Scientist: The target is a DUF3969 family protein from Rodentolepis nana: MEKTIITEDNGVVLLKDEHLIHFSLFQFYPNITEDPFVMDTVSKASMLALCEWIDYRDINRMINRVGEFEKDFLDAHRSEFADLMDAAETLGFQAFLDVYNSLL

The starting antibody Fv, numbered sequentially along each chain, is: VH: QVQLVQSGAELKKPGASVKLSCKASGYTFTNLPLSWVKQATGQGLEWIGEILHFNSQTYYNEKFKGRATLTADKSTSTAYMELRSLRSEDSAVYFCARIDLVRENVIWGTGTTVTVSS VL: DIQMTQSPSSLSASVGDRVTITCKASDHIGIYLAWYQQKPGQAPRLLISGASNLVTGVPSRFSGSGTGKDYTLTISSLQPEDFATYYCQQYYEFPKTFGGGTKVEIK

Structure prediction before any mutation:
């Protein structure tokens, strides 16, 4: 399953099943809009960063470096991290919020 | 604990309008969906509509055909439902409800009783 | 609009009984079904989302099952605090619609 997102900055992001399963928003609103799905409150950059977090966390878990990755990600995105936390809340991304609420 | 506090009971005549309020305590009001639900005395639940903050859209049940207007004021953490052209069938308790996407739960307001009588 | 038909409309049961309530959708709604409990003079309380996902803090005697069009709420051993009215709701599409309710009364 794939879902096309139009972001607040008119960007286009394609979300795949491996991303969608992390966002409870799509579990509570599976069929709000036809294709594409419009999100006026989340930027393209934020969406892509959250998708990259999902992708790279799984890789780093496999090599037992998840904790280092989580801190490196925070450092790499520090200037826009408030925007990422807001995006995670909008999407219902519990795993991300659990990590960074405990680190911040 | 998060609470949704709703405005007090309303007594109205047919043809009037009513504007109900739903105030969130705490800091999670913004970027969360909010819905309104009607329950007439001794009856079931009926969805009126929903504000979706993430796409700047408001969705309505066609049954309320342009009589209901949902709005929100982020500065006061308060949502409103205005129901126009009141009829006796509009006598009911009106609830607001908020979806907590992270906890996967729904938080309901205390309800507001509206009585429409001639 | 998707209509939700809930049965029975009422039932009488004793403490300790197994209670089963059913809900049927007029069209396929997948897993996008919720169960609510409502006691007199109170707002509804979400028990189950996604047809079978028990909300945190809800007792484990509540369970939900079903997919497609046919859904069941089960209370494995009825307790005094479970005497209430229960509603299903589909949230697959707008308008969201509720079942007519099932009143569970003490026998």
């Amino acid at each position: 399953m794939e879902k096309t997102i139009i972001t607040e900055d008119n960007g286009v992001v394609l979300l795949k099943d491996e991303h969608l399963i992390h966002f409870s928003l799509f579990q509570f609103y599976p069929n709000i809009t036809e294709d594409p799905f419009v999100m006026d409150t989340v930027s393209k950059a934020s969406m892509l960063a959250l998708c990259e977090w999902i992708d790279y966390r799984d890789i780093n878990r496999m090599i037992n470096r998840v904790g280092e990755f989580e801190k490196d990600f925070l450092d790499a995105h520090r200037s826009e991290f408030a925007d990422l936390m807001d995006a995670a809340e909008t999407l219902g991304f519990q795993a991300f919020l659990d990590v960074y609420n405990s680190l911040l | 604990q998060v609470q949704l506090v709703q405005s007090g009971a309303e007594l109205k005549k047919p043809g009037a309008s009513v504007k109900l309020s739903c105030k969130a305590s705490g800091y999670t009001f913004t970027n969360l969906p909010l819905s309104w639900v009607k329950q007439a005395t001794g009856q079931g639940l009926e969805w009126i509509g929903e504000i979706l903050h993430f796409n700047s859209q408001t969705y309505y049940n066609e049954k309320f055909k342009g009589r209901a207007t949902l709005t929100a004021d982020k500065s006061t953490s308060t949502a409103y439902m205005e129901l126009r052209s009141l009829r006796s069938e509009d006598s009911a308790v009106y609830f607001c409800a908020r979806i907590d996407l992270v906890r996967e739960n729904v938080i309901w307001g205390t309800g507001t009783t509206v009585t429409v009588s001639s | 609009d998707i209509q939700m038909t809930q049965s029975p409309s009422s039932l009488s049961a004793s403490v300790g009984d197994r209670v089963t309530i059913t809900c049927k959708a007029s069209d396929h709604i997948g897993i996008y079904l919720a169960w609510y409990q409502q006691k007199p003079g109170q707002a509804p309380r979400l028990l189950i989302s996604g047809a079978s996902n028990l909300v945190t803090g809800v007792p484990s005697r509540f369970s939900g099952s079903g997919t497609g069009k046919d859904y069941t709420l089960t209370i494995s051993s009825l307790q005094p605090e479970d005497f209430a009215t229960y509603y299903c709701q589909q949230y697959y599409e707008f308008p969201k619609t509720f079942g007519g309710g099932t009143k569970v009364e003490i026998k």

Colleague: All the structures and binding effects we discuss are computed predictions, not measurements.

Scientist: The first round is heavy N55K. Is it predicted to be better, worse or a tie?

Colleague: A tie, so the starting design remains the incumbent. In CDR-H2, Asn55 only grazes target Val38 and Asp40. Lysine forms a salt bridge with target Glu34 and a hydrogen bond to the Val38 backbone, but the cost of immobilizing and desolvating it may cancel that gain.

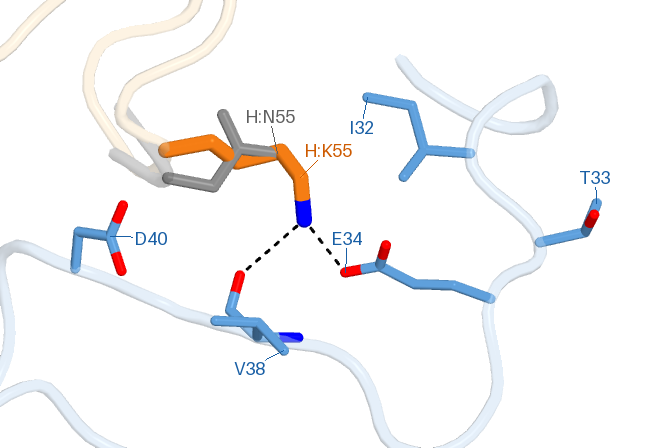
Heavy N55K near target Glu34, Val38 and Asp40, with the old side chain gray, the new one orange and target residues blue. The close-ups each come from a single predicted structure, whose polar contacts are dashed; some don't hold up in repeat predictions, and the text doesn't count them.

Scientist: Would light S49Y strengthen the modelled grip?

Colleague: No, it stays roughly where it was, and the swap is left out. This framework serine just brushes target Phe28, while tyrosine packs against it. The added contact brings no clear benefit.

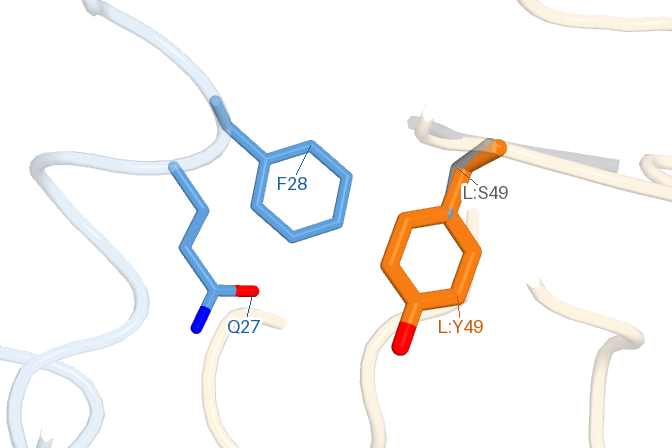
Light S49Y beside target Gln27 and Phe28.

Scientist: Tell me what heavy E50R with light Y32D/F94D does to predicted affinity.

Colleague: It lowers it sharply. In the incumbent, heavy Glu50 hydrogen-bonds to target Tyr29, light Tyr32 rests on target Pro30, and light Phe94 covers target Tyr29 and Ile32. The variant cannot be placed reliably, so its contacts are unknown. These charged replacements probably suit the largely nonpolar patch poorly, though no single swap can be blamed.

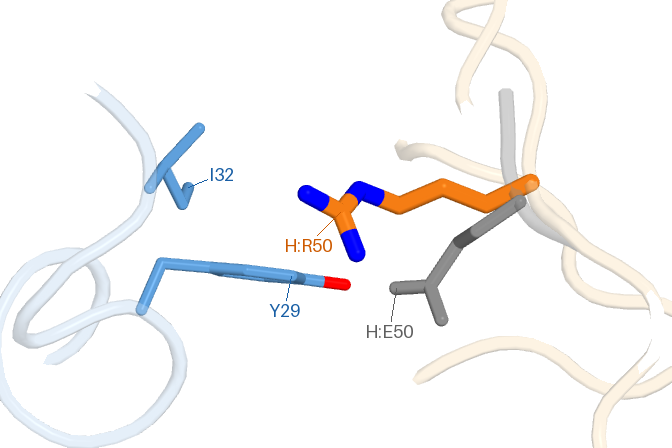
Heavy E50R, with the variant laid onto the earlier design's pose, near target Tyr29 and Ile32.

Scientist: If I drop heavy N55D from the panel, do I miss a better binder?

Colleague: No, predicted binding declines steeply. Asparagine's faint contact with target Val38 and Asp40 gives way to no consistent contact at all. Since lysine is tolerated here, repulsion from target Asp40 and Glu34 is a plausible cause.

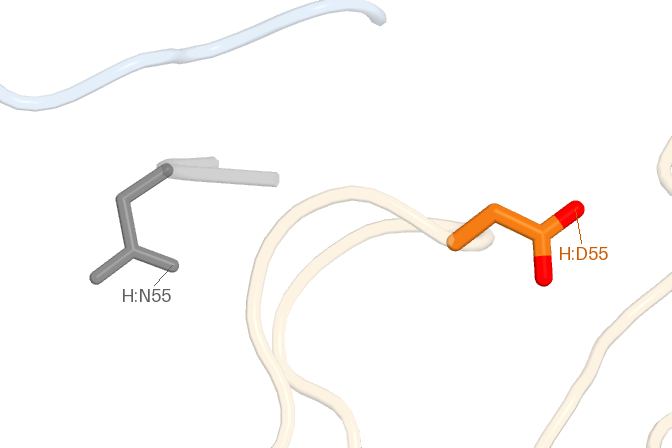
Heavy N55D, with the old binder laid onto the new pose and no target residue close enough to draw.

Scientist: Which way does computed affinity move with heavy L52I/L101T and light Y92H?

Colleague: Downward. Heavy Ile52 keeps target Ile32 but loses Tyr29. In CDR-H3, Thr101 holds on to target Ser24 and Leu25 and adds Gly92 and a hydrogen bond to the Glu89 backbone, but gives up Phe28. Light position 92 stays peripheral. Lost packing on the two target rings may outweigh the additions.

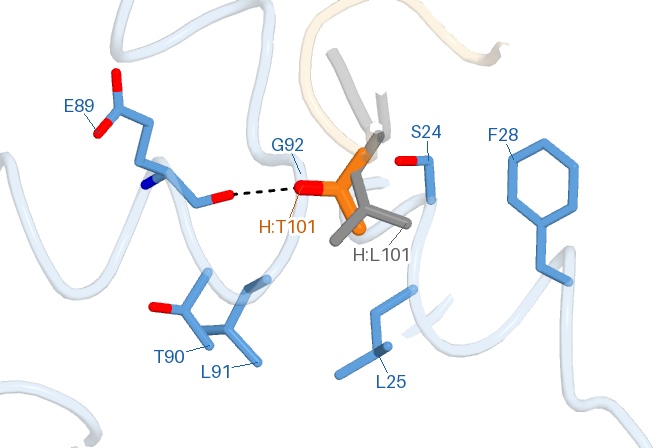
Heavy L101T among target Ser24, Leu25, Phe28, Glu89 and Gly92.

Scientist: How would you tag heavy L32N with light G30D: better, worse or tie?

Colleague: Better in the prediction, so both swaps enter the incumbent. Neither position, in CDR-H1 and CDR-L1 respectively, has a stable target contact before or after, and heavy Ile99 loses its packing against target Tyr29. The contacts don't explain this gain.

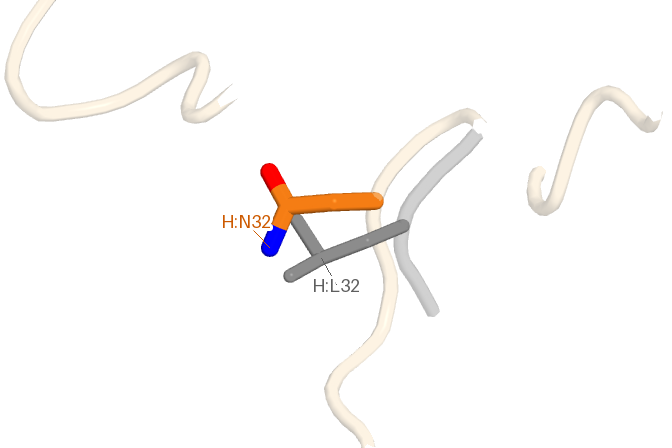
Heavy L32N, with no target residue near enough to draw.

Scientist: Would light Y91S tighten the new incumbent's hold?

Colleague: No, the modelled hold is far weaker. Tyr91 in CDR-L3 lies against target Phe28, which the small serine scarcely reaches. Heavy Asp100 also ends up near the similarly charged target Glu89. Losing the ring against Phe28 is probably the main cost.

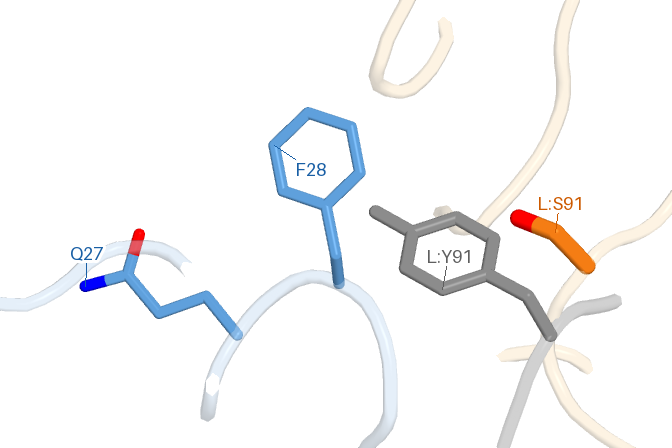
Light Y91S beside target Gln27 and Phe28.

Scientist: What does heavy N55S/L101K do to affinity?

Colleague: It is predicted to lower it. Heavy Ser55 picks up target Phe37. Heavy Lys101 still lies against target Leu25 and Phe28 and bonds to the backbones of Glu89 and Thr90, but its own backbone hydrogen bond to target Ser24 is gone. Heavy Glu104 also loses target Phe28. These losses may matter more than the new polar contacts, though this round doesn't separate the swaps.

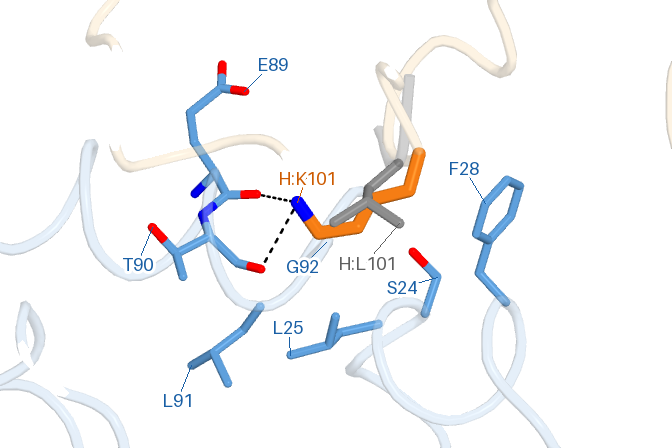
Heavy L101K among target Ser24, Leu25, Phe28, Glu89 and Thr90.

Scientist: Would leaving out heavy N31H mean missing a better binder?

Colleague: Yes, it is predicted to bind better, and it joins the incumbent. Asn31 in CDR-H1 only skims target Asp86, Glu89 and Thr90. Histidine hydrogen-bonds to Asp86 and packs against both Asp86 and Glu89. Its larger, polar ring seems to bridge the gap to this acidic helix.

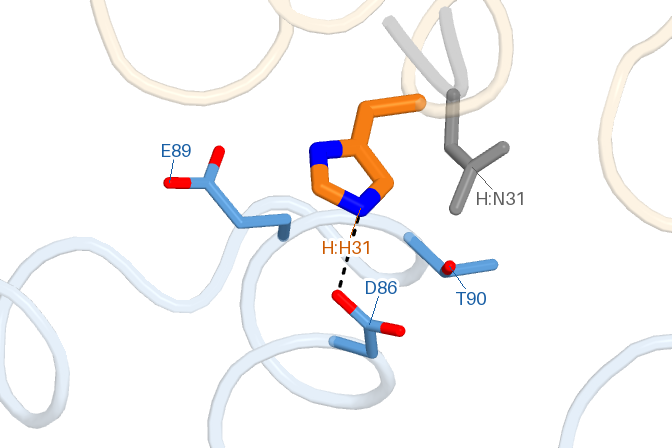
Heavy N31H beside target Asp86, Glu89 and Thr90.

Scientist: Where does predicted affinity go with heavy N105Q and light F94H?

Colleague: A long way down. Heavy position 105 loses a marginal contact with target Phe28. Light Phe94 in CDR-L3 packs against target Tyr29 and Ile32, whereas histidine merely brushes Tyr29. The smaller, more polar ring is the likelier cause, but it isn't tested alone.

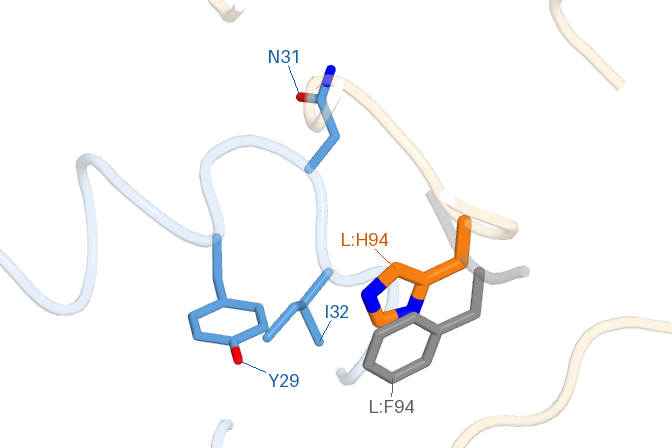
Light F94H near target Tyr29, Asn31 and Ile32.

Scientist: Better, worse or tie for heavy N55S/S56D?

Colleague: A predicted tie, so the incumbent stands. Heavy Ser55 gains packing against target Phe37, and heavy Tyr59 a hydrogen bond to target Glu34. Meanwhile, heavy Asp56 puts a negative charge beside target Asp40, which the serine only grazes, and heavy His53 loses target Thr90. The gains and losses may offset each other.

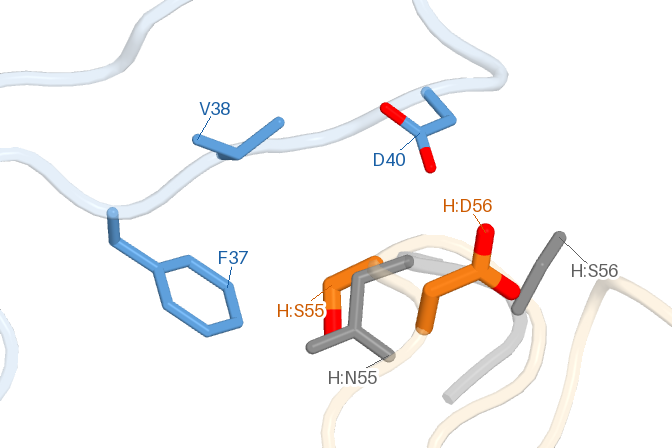
Heavy N55S/S56D near target Phe37, Val38 and Asp40.

Scientist: Would light Y32I strengthen the grip?

Colleague: No, it is expected to weaken it greatly. Tyr32 in CDR-L1 spans target Gln27 and Pro30, while isoleucine reaches only Pro30. Hydrophobicity alone seems insufficient here without the reach of the ring.

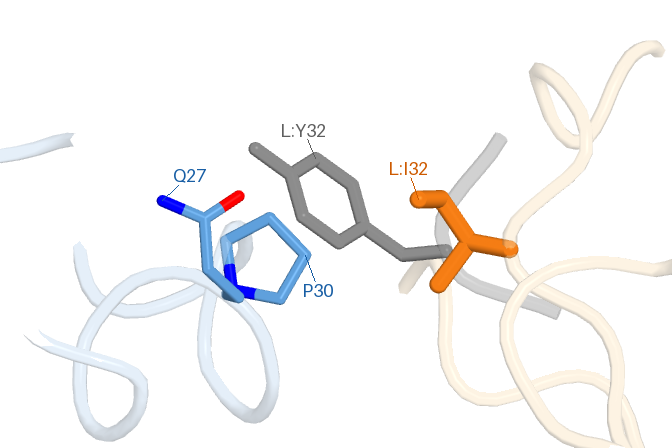
Light Y32I beside target Gln27 and Pro30.

Scientist: Tell me how heavy E50H affects computed affinity.

Colleague: It lowers it a great deal. Glu50 in CDR-H2 both packs against target Tyr29 and hydrogen-bonds to it, and histidine keeps only the packing. New hydrogen bonds elsewhere in that loop don't compensate. This suggests that the carboxylate matters as an acceptor for the tyrosine hydroxyl, which also fits the earlier variant containing arginine here.

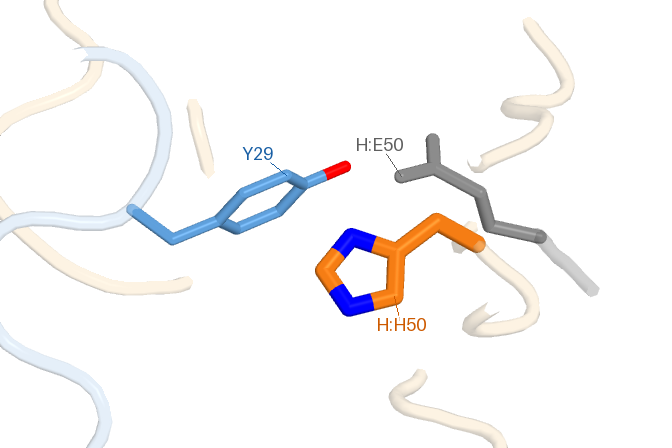
Heavy E50H beside target Tyr29.

Scientist: Suppose I skip heavy Y59S/L101I with light Y91N. Do I miss a better binder?

Colleague: No, modelled binding falls sharply. Heavy Ile101 preserves leucine's contacts and adds target Gly92, while heavy Ser59 loses tyrosine's faint touch on target Ile32 and Glu34. Light Asn91 hardly reaches target Phe28. That echoes light Y91S, so the missing ring at 91 may account for much of the decline.

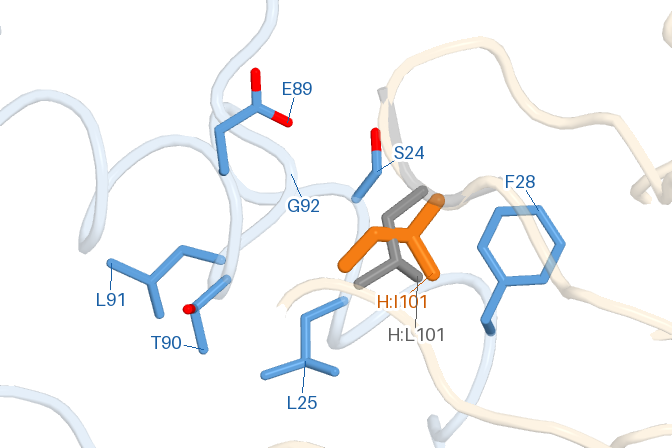
Heavy L101I among target Ser24, Leu25, Phe28 and Gly92.

Scientist: In which direction does predicted affinity move with heavy F54G and light Y92F?

Colleague: Steeply downward. Phe54 in CDR-H2 nestles among target Leu25, Ile32, Phe37 and Met39, and its backbone hydrogen-bonds to that of target Asp40. Glycine retains none of this. Light position 92 stays at the fringe of target Pro30 and Asn31, so the vacated hydrophobic pocket is the probable cause.

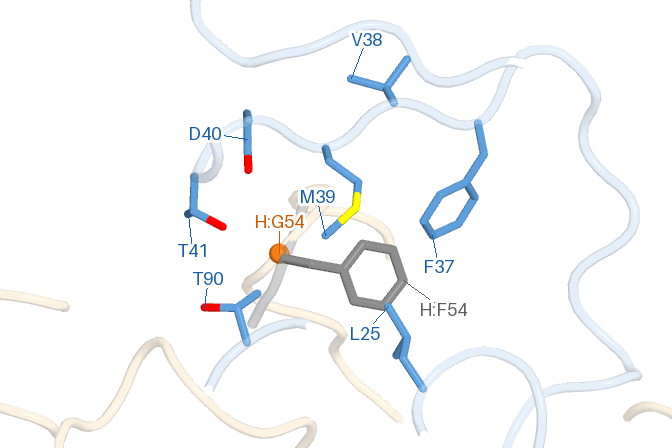
Heavy F54G among target Leu25, Phe37, Met39 and Asp40.

Scientist: Which tag goes on heavy L52V/H53Y/S56K: better, worse or tie?

Colleague: Better, as computed, and all three CDR-H2 swaps are carried forward. Val52 draws back from target Tyr29 and Ile32, and heavy Tyr53 gives up histidine's packing and hydrogen bond with target Thr90. However, heavy Lys56 now packs against target Asp40, where a positive charge should be welcome. Heavy Phe54, Asn55 and Tyr59 also gain packing against target Tyr29, Val38 and Ile32, respectively. The loop may sit better overall, but no one swap can take the credit.

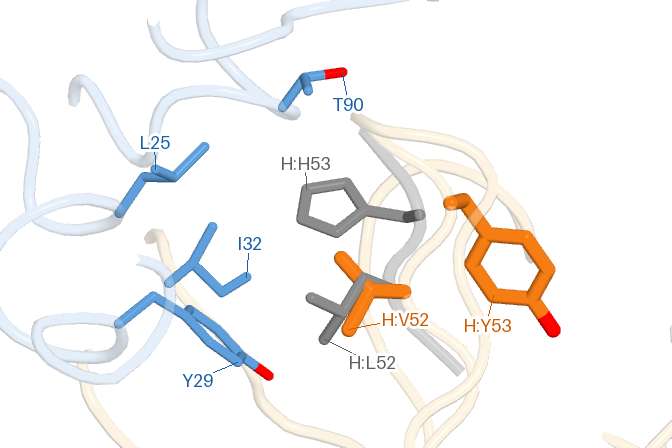
Heavy L52V/H53Y near target Leu25, Tyr29, Ile32 and Thr90.

Scientist: Would heavy E104P with light Y91R strengthen binding?

Colleague: No, the predicted grip is much weaker. In CDR-H3, Pro104 keeps target Phe28 but loses Ser24. Light Tyr91 by now packs against target Phe28 and Pro30 and makes a backbone hydrogen bond to Asn31, while arginine manages only glancing contact. Proline may contribute, but the loss of this tyrosine again accompanies a large decline.

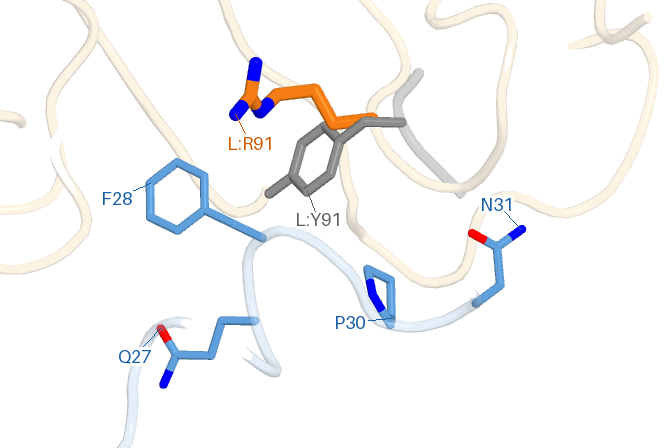
Light Y91R near target Phe28, Pro30 and Asn31.

Scientist: Which design comes out best overall?

Colleague: The one carrying heavy N31H/L32N/L52V/H53Y/S56K and light G30D. It is predicted to bind far better than the starting design, with a confidently modelled interface. Its sequence is: VH: QVQLVQSGAELKKPGASVKLSCKASGYTFTHNPLSWVKQATGQGLEWIGEIVYFNKQTYYNEKFKGRATLTADKSTSTAYMELRSLRSEDSAVYFCARIDLVRENVIWGTGTTVTVSS VL: DIQMTQSPSSLSASVGDRVTITCKASDHIDIYLAWYQQKPGQAPRLLISGASNLVTGVPSRFSGSGTGKDYTLTISSLQPEDFATYYCQQYYEFPKTFGGGTKVEIK

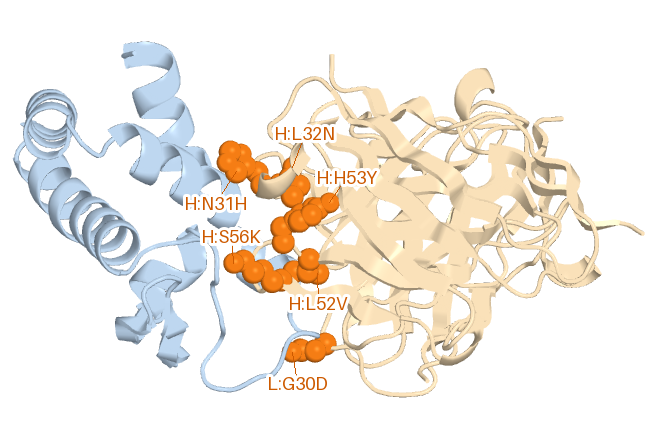
The whole final complex, with the target pale blue, the binder pale orange and side chains that differ from the start as orange spheres.

Scientist: So what does this target want from a binder?

Colleague: The predictions favor aromatic packing around the target stretch from Gln27 to Ile32. Light Tyr91 on target Phe28 and light Tyr32 on target Gln27 and Pro30 have the clearest support, from single swaps, as does heavy Glu50, the hydrogen-bond partner of target Tyr29. Combined swaps suggest keeping light Phe94 over target Tyr29 and Ile32, heavy Phe54 in its hydrophobic pocket, and heavy Leu101 against target Leu25 and Phe28 with its backbone bonded to Ser24.

Around that core, they favor histidine at heavy 31, facing target Asp86 and Glu89. Heavy Val52, Tyr53 and Lys56 are favored as a set, and heavy Asn32 with light Asp30 as a pair, though that pair has no steady target contact.

They argue against shrinking or charging the core aromatics, replacing heavy Glu50, or putting aspartate at heavy 55 beside the target's acidic loop. An extra contact alone doesn't guarantee better predicted binding, and every improvement here leaves the core side chains in place.